# Nanobody design against the ribonuclease P protein component of Psychroflexus

Target sequence: MSTQGFPKSEHLKSKKAIDELFLKKHSVKGYPIRLMFHQNEEESHKVGFVVPKRLIRLAVSRNKIKRQLREAYRLQKHHIEKLPPQNMMFVLIGKKPLSFQEIEACVLKCLTKLKVKADEKENHIK

Starting nanobody, numbered sequentially: QVQLVESGGGLVQAGGSLRLSCAASGSTSGINEMGWYRQAPGKQREVVATSRRGGATFYADSVKGRFTISRDNDKNTVDLQMNNLKPEDTADYYCRAIVYLGIFGYKIYWGQGTQVTVSS

Predicted structure:
């Protein structure tokens, strides 16, 4: 969490973990971005990004959006550094074109909602 | 709409101090967070310190104990006091503001930056 980068150790790569994440149905929205999440048992957050081909046909455009999402997360991940480690997936769910600053805002909305939901779960377990 | 203007950058010797200031103007009533980021040549932009309206602060590990963020809500400014500066603190420093718009979400604003150079 103290690193400012997005090292490979923070990449959500495990097929099992990704499958479990989509099965659990925990998500929040900062439309047109959805953040799916589930607490993990590891030492850090694991994050992935999905831009569906049915929404964005051109590969170059999908790669640009993924890069923008990744950068927006990297710049704002400090907002969730105190949370227990999470598996997370940012998913594009609408076609609305966005500037980078708009993507930043959508990612921030998702992270803020995640923080609220994670705090509620923490308090309930106590 | 919010405009952010940074000031206070310059050249300073290692071990020295510098104070950055960021002034927000325009529609400033909804500013929830102001903060400082930096980008060194050839590196990715990174968070340095943030200050939320309620007083909560964040500091990157690399600057804890050396940098202090302070906010003046009446003037809509955020300052960064940088002490014991090191050559690795050399970067362009950017102000960022987060405006909370209620059910409409957030809006993000960036300043143009101010350069800090720390000579050895």
């Amino acid at each position: 969490m103290s690193t400012q980068g997005f090292p490979k150790s923070e990449h959500l790569k495990s097929k099992k973990a990704i499958d479990e994440l989509f099965l659990k149905k925990h998500s929040v929205k900062g439309y047109p971005i959805r953040l799916m999440f589930h607490q993990n048992e590891e030492e850090s957050h694991k994050v992935g990004f999905v831009v569906p081909k049915r929404l964005i046909r051109l590969a170059v455009s999908r790669n640009k959006i993924k890069r923008q999402l990744r950068e927006a997360y990297r710049l704002q991940k400090h907002h969730i550094e105190k949370l227990p480690p999470q598996n997370m997936m940012f998913v594009l769910i609408g076609k609305k074109p966005l500037s980078f600053q708009e993507i930043e805002a959508c990612v921030l909305k998702c992270l803020t909602k995640l923080k609220v939901k994670a705090d509620e779960k923490e308090n309930h377990i106590k | 709409q919010v405009q952010l203007v940074e000031s206070g950058g310059g050249l300073v010797q290692a071990g020295g101090s510098l104070r950055l200031s960021c002034a927000a103007s325009g529609s400033t009533s909804g500013i929830n967070e102001m903060g400082w980021y930096r980008q060194a040549p050839g590196k990715q932009r990174e968070v340095v310190a943030t200050s939320r309206r309620g007083g909560a602060t964040f500091y990157a590990d690399s600057v804890k104990g050396r940098f202090t963020i302070s906010r003046d809500n009446d003037k809509n400014t955020v300052d960064l006091q940088m002490n014991n500066l090191k050559p690795e603190d050399t970067a362009d420093y950017y102000c960022r503001a987060i405006v909370y718009l209620g059910i409409f979400g957030y809006k993000i604003y960036w300043g143009q930056g101010t350069q800090v150079t720390v000579s050895s």

Every structure and outcome here is a prediction of the interface, and none was measured in a lab.

## The CDRs at the target's H78, H79 and E104

Step 1 made F58R in the binder's CDR2, where the phenylalanine lay against the target's H78 and E81. The change rendered the binder far weaker in the prediction. No reliable complex emerged, which suggested that a flexible, charged chain could not replace a flat ring, even with a glutamate nearby.

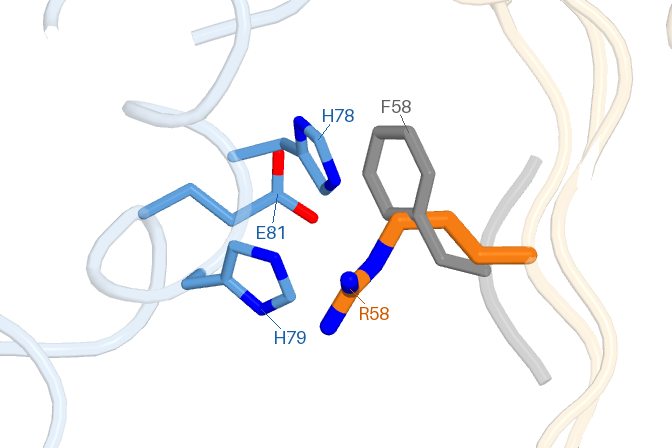
F58R beside the target's H78, H79 and E81, with the old side chain gray, the new one orange and target residues blue. Throughout, dashed lines are the polar contacts of just the one model drawn; a bond that most other predictions lack is treated as absent in the text.

Step 2 made I108P in CDR3, where the isoleucine rested on the target's E104 and A105. Versus the best design so far, still the starting one, predicted binding was far worse. The placement became uncertain; proline probably supplied too little hydrophobic bulk and may also have distorted the backbone.

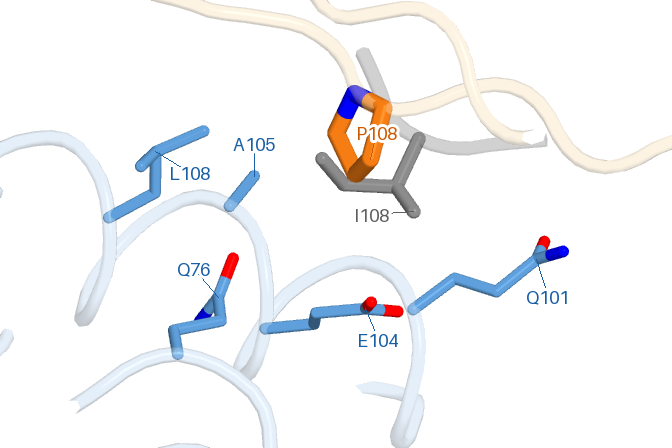
I108P with the target's Q76, Q101, E104, A105 and L108.

Step 3 made E33T in CDR1, replacing a glutamate that hydrogen-bonded to the target's H79. The computed verdict was strongly detrimental. The binder had no dependable position, perhaps because the short, neutral threonine could not reach the histidine.

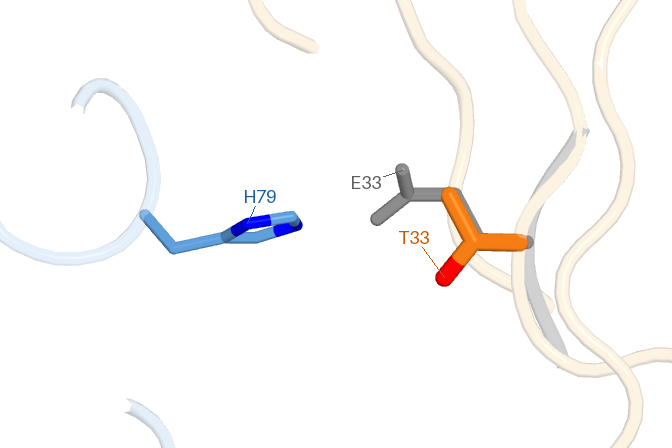
E33T, overlaid on the earlier pose, with the target's H79.

Step 4 paired R96S with I108K in CDR3. The arginine had touched and hydrogen-bonded to the target's Q76 and formed a salt bridge with its E104, next to the patch the isoleucine covered. This pair was predicted to worsen binding greatly. No credible pose remained, so the lysine did not appear to rescue the lost charge pairing, though the damage could not be divided between the changes.

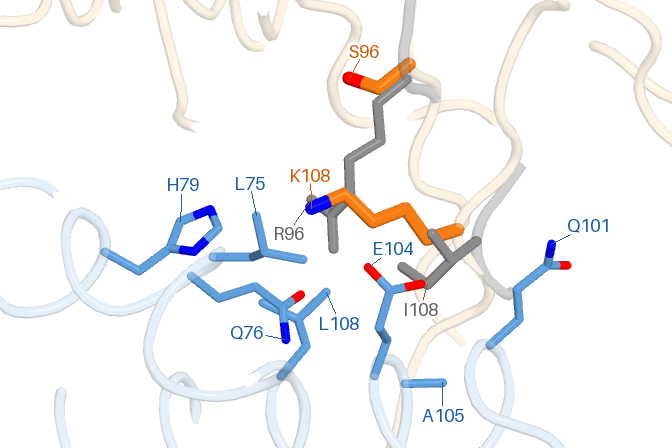
R96S and I108K, overlaid on the earlier pose, near the target's Q76, E104, A105 and L108.

Step 5 made I98L in CDR3, at a residue in contact with the target's L108. With this change, the binder was expected to bind far worse. The leucine still met that residue, but the binder's R96 lost its salt bridge and its W110 lost touch with the target's Q101. Moving a single branch point apparently disturbed the neighboring fit.

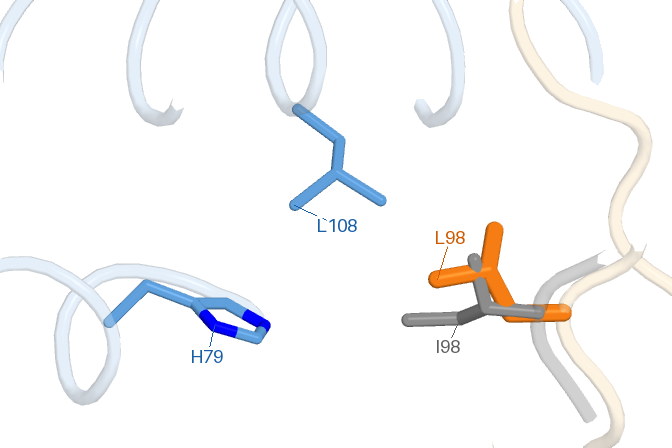
I98L with the target's H79 and L108.

Step 6 made F58T, another replacement of the ring against the target's H78 and E81. It was expected to weaken the complex. The threonine held no consistent contact and was probably too small to span the gap.

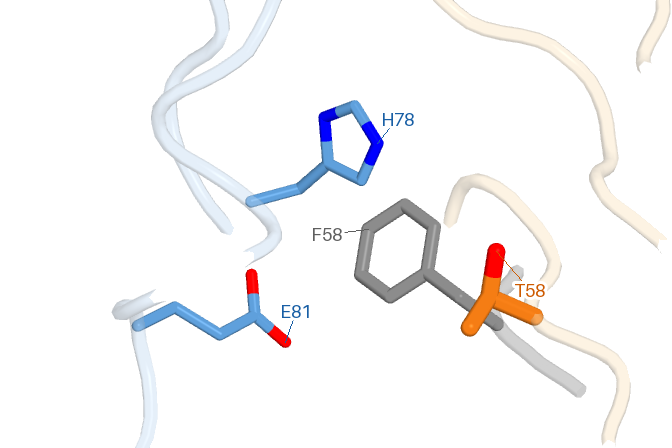
F58T with the target's H78 and E81.

Step 7 made R96Y, replacing the binder's link to the target's Q76 and E104. This left the binder much weaker in the model. The complex could not be placed reliably. Tyrosine can donate a hydrogen bond, but it lacks the positive charge that the glutamate likely called for.

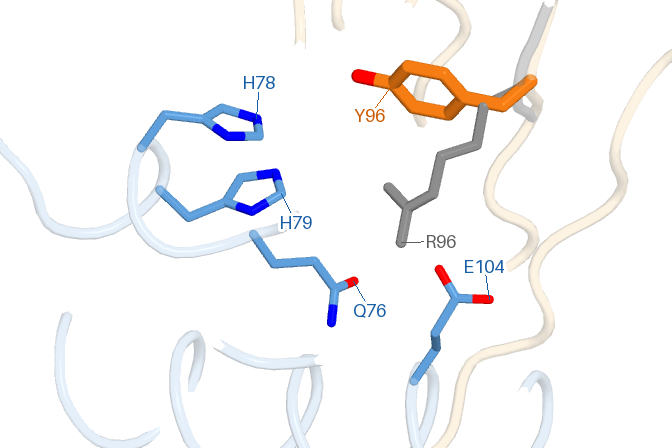
R96Y, overlaid on the earlier pose, with the target's Q76, H78, H79 and E104.

## CDR3 along the target's E104–K109 stretch, and the CDR2 ring

Step 8 made G105Q in CDR3, where the glycine only grazed the target's K109. Compared with the best design so far, the variant was predicted to bind about equally well. The glutamine also just brushed the lysine, seemingly adding nothing useful.

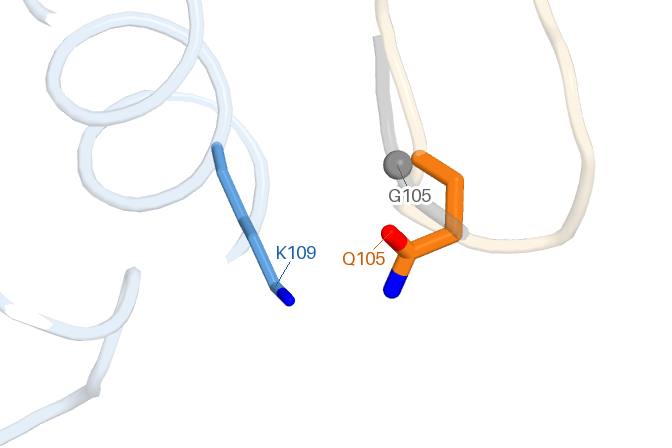
G105Q with the target's K109.

Step 9 made G105Y at the same lightly touching glycine. The prediction judged it detrimental. The tyrosine found no lasting contact, so added bulk alone did not engage the target; the contacts did not explain the decline further.

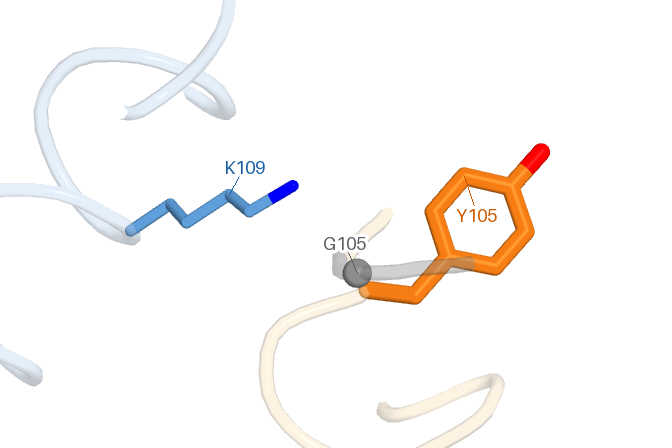
G105Y with the target's K109.

Step 10 made I108T, at the isoleucine over the target's E104 and A105. This tended to worsen modelled binding sharply. No trustworthy pose was found. Threonine keeps the branching but is smaller and more polar, which pointed to a need for hydrophobic bulk here.

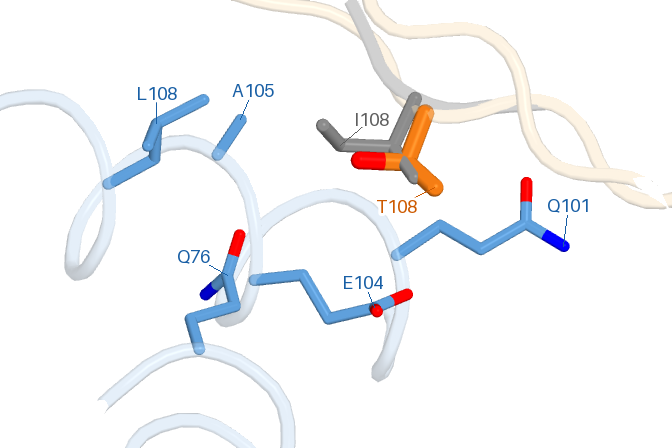
I108T, overlaid on the earlier pose, with the target's Q76, Q101, E104, A105 and L108.

Step 11 combined F58Y, at the ring against the target's H78 and E81, with G105S, at the glycine near its K109. With both made, the binder was expected to bind about as well as before. The tyrosine kept H78 but not E81, and the serine made no regular contact. An aromatic ring on the histidine seemed sufficient, although neither change was tested alone. The starting design remained the best so far.

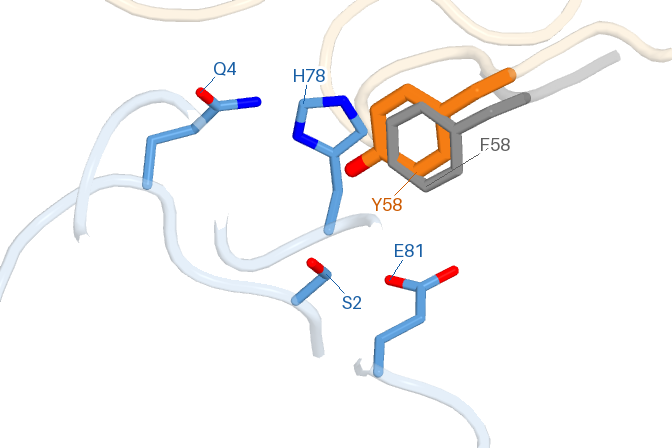
F58Y with the target's S2, Q4, H78 and E81.

Step 12 combined V99E and F104Y in CDR3, where neither original residue consistently touched the target. The pair was expected to strengthen the complex, and both changes were carried forward. Neither new residue made a stable contact either, so the contacts did not explain the gain. An effect on loop shape or overall charge was possible, and neither change could be credited alone.

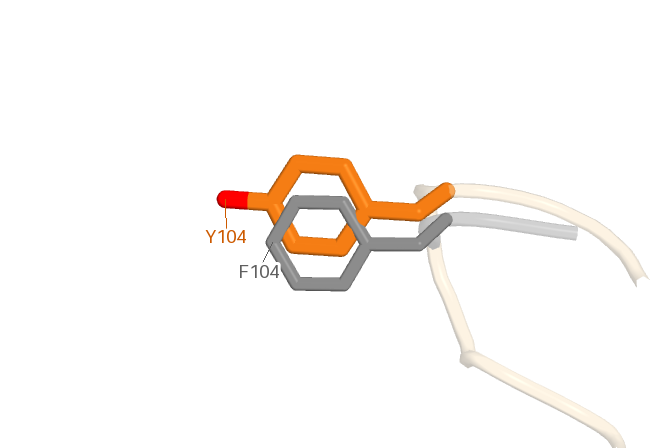
F104Y, with no target residue near enough to be drawn.

Step 13 added R96V and I98Y to this new best design, replacing the arginine at the target's Q76 and E104 and the isoleucine on its L108. Together they rendered the predicted binding far weaker. The tyrosine still reached L108, and the binder's I103 gained a backbone hydrogen bond to the target's K109, but the valine engaged nothing steadily. Losing the arginine was a plausible cause, though the tyrosine may have contributed.

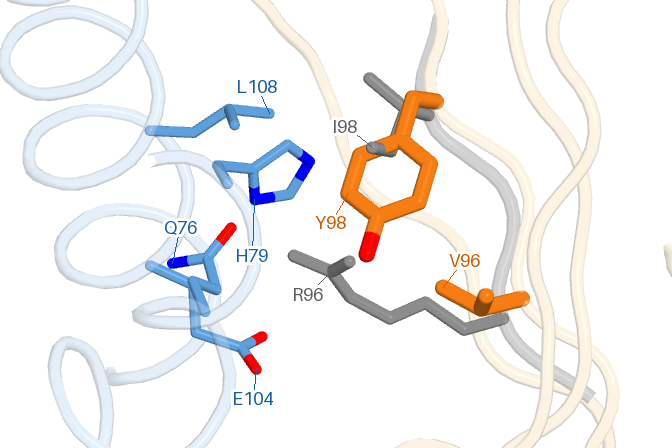
R96V and I98Y with the target's Q76, H79, E104 and L108.

Step 14 made G105P, again at the glycine that skimmed the target's K109. Against the best design so far, it was predicted to bind better, and it was kept. The proline settled onto the target's L108, K109 and T112. The binder's Y104 now lay against the target's K109, T112 and K113, while its Y106 gave up L108 and K109. Unlike glutamine, tyrosine or serine, proline restricts the backbone, and it probably set the loop in a shape that fitted this helix.

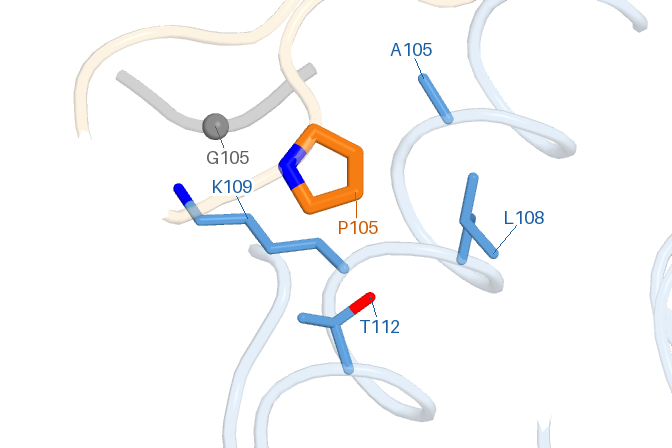
G105P, with the old binder overlaid on the new pose, beside the target's A105, L108, K109 and T112.

## The rim and center of the interface

Step 15 paired E33Q in CDR1 with Y106R in CDR3. By then, the old residues only lightly touched the target's H79 and A105, respectively. The computed verdict was severely detrimental. No convincing pose formed, which such faint contacts did not explain. Both changes made the binder more positive, which may have been unfavorable against a lysine-rich target.

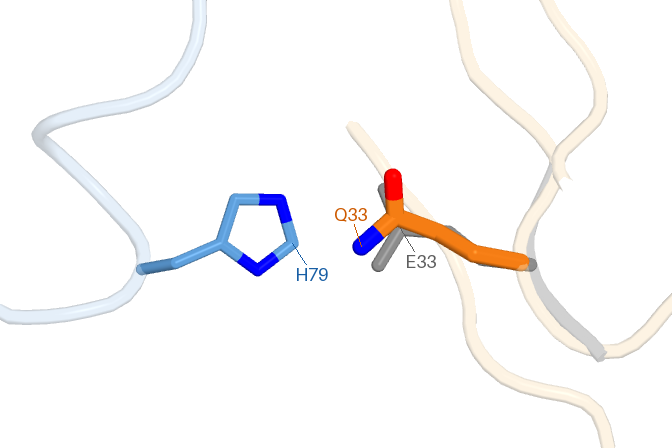
E33Q, overlaid on the earlier pose, with the target's H79.

Step 16 paired F58L with I98L, at the binder's contacts with the target's H78 and L108. The combination was predicted to worsen binding. Both leucines kept those contacts, and the binder's Y37 gained one with H78, but its R96 lost the salt bridge. That loss had also followed I98L alone, making it the likelier culprit and leaving the effect of F58L unresolved.

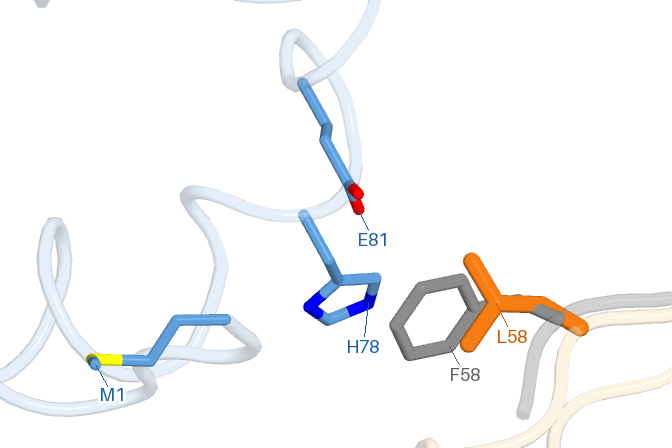
F58L with the target's M1, H78 and E81.

Step 17 made R96D, at the arginine still joined to the target's Q76 and E104. With this change, the binder was expected to bind far worse. The pose became unreliable, probably because a short, negative side chain could not bridge to Q76 and would repel E104.

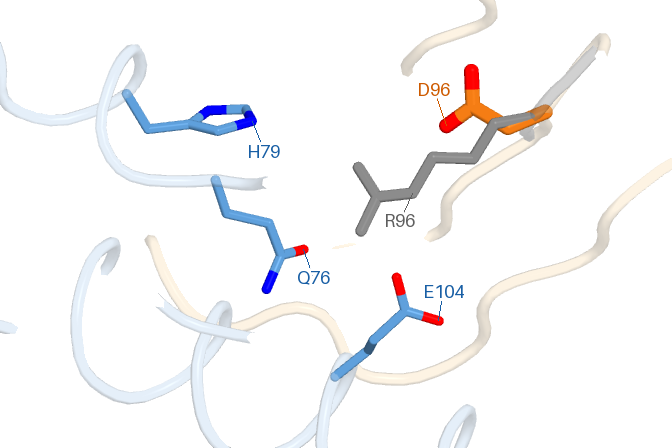
R96D, overlaid on the earlier pose, with the target's Q76, H79 and E104.

## What the target wants

The best design overall came from step 14 and carried V99E, F104Y and G105P. It was predicted to bind far better than the start, with a confidently modelled interface.

Its sequence: QVQLVESGGGLVQAGGSLRLSCAASGSTSGINEMGWYRQAPGKQREVVATSRRGGATFYADSVKGRFTISRDNDKNTVDLQMNNLKPEDTADYYCRAIEYLGIYPYKIYWGQGTQVTVSS

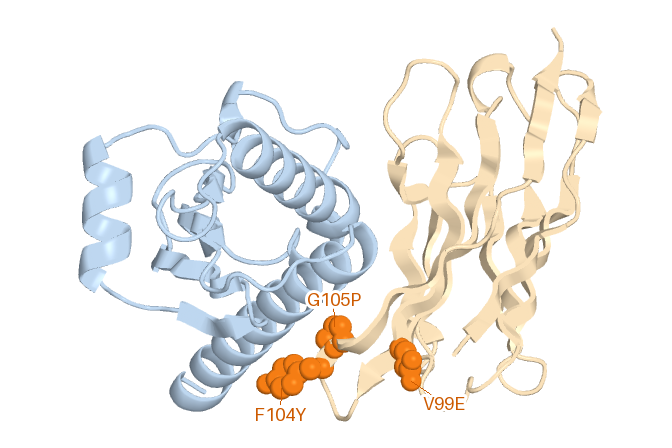
The whole final complex, with the target pale blue, the binder pale orange and the changed side chains as orange spheres.

The predictions favored a long, positive arginine at binder position 96, linking the target's Q76 and E104. Around it they favored isoleucine at 98, against the target's L108, and at 108, over its E104 and A105. Position 58 did best with an aromatic ring on the target's H78. At the CDR3 tip, they favored a rigid proline at 105, with Y104 beside it, together covering the target's L108, K109, T112 and K113. The binder's E99 accompanied a gain, but its own role remained unknown.

The binder's framework carried the rest, though it was never varied. Y37 and Q44 through V47 met the target's Q4, R74, L75 and H78, partly through backbone hydrogen bonds. D61 touched the target's M1, and W110 met its Q101 and hydrogen-bonded to its E104.

The predictions argued against replacing the binder's R96, putting proline or polar residues at 108, using arginine or threonine at 58, or placing tyrosine at 105. They also favored keeping E33, despite its faint contact in the best design. Even the conservative I98L was disfavored, and it broke the R96 salt bridge both times it was tried.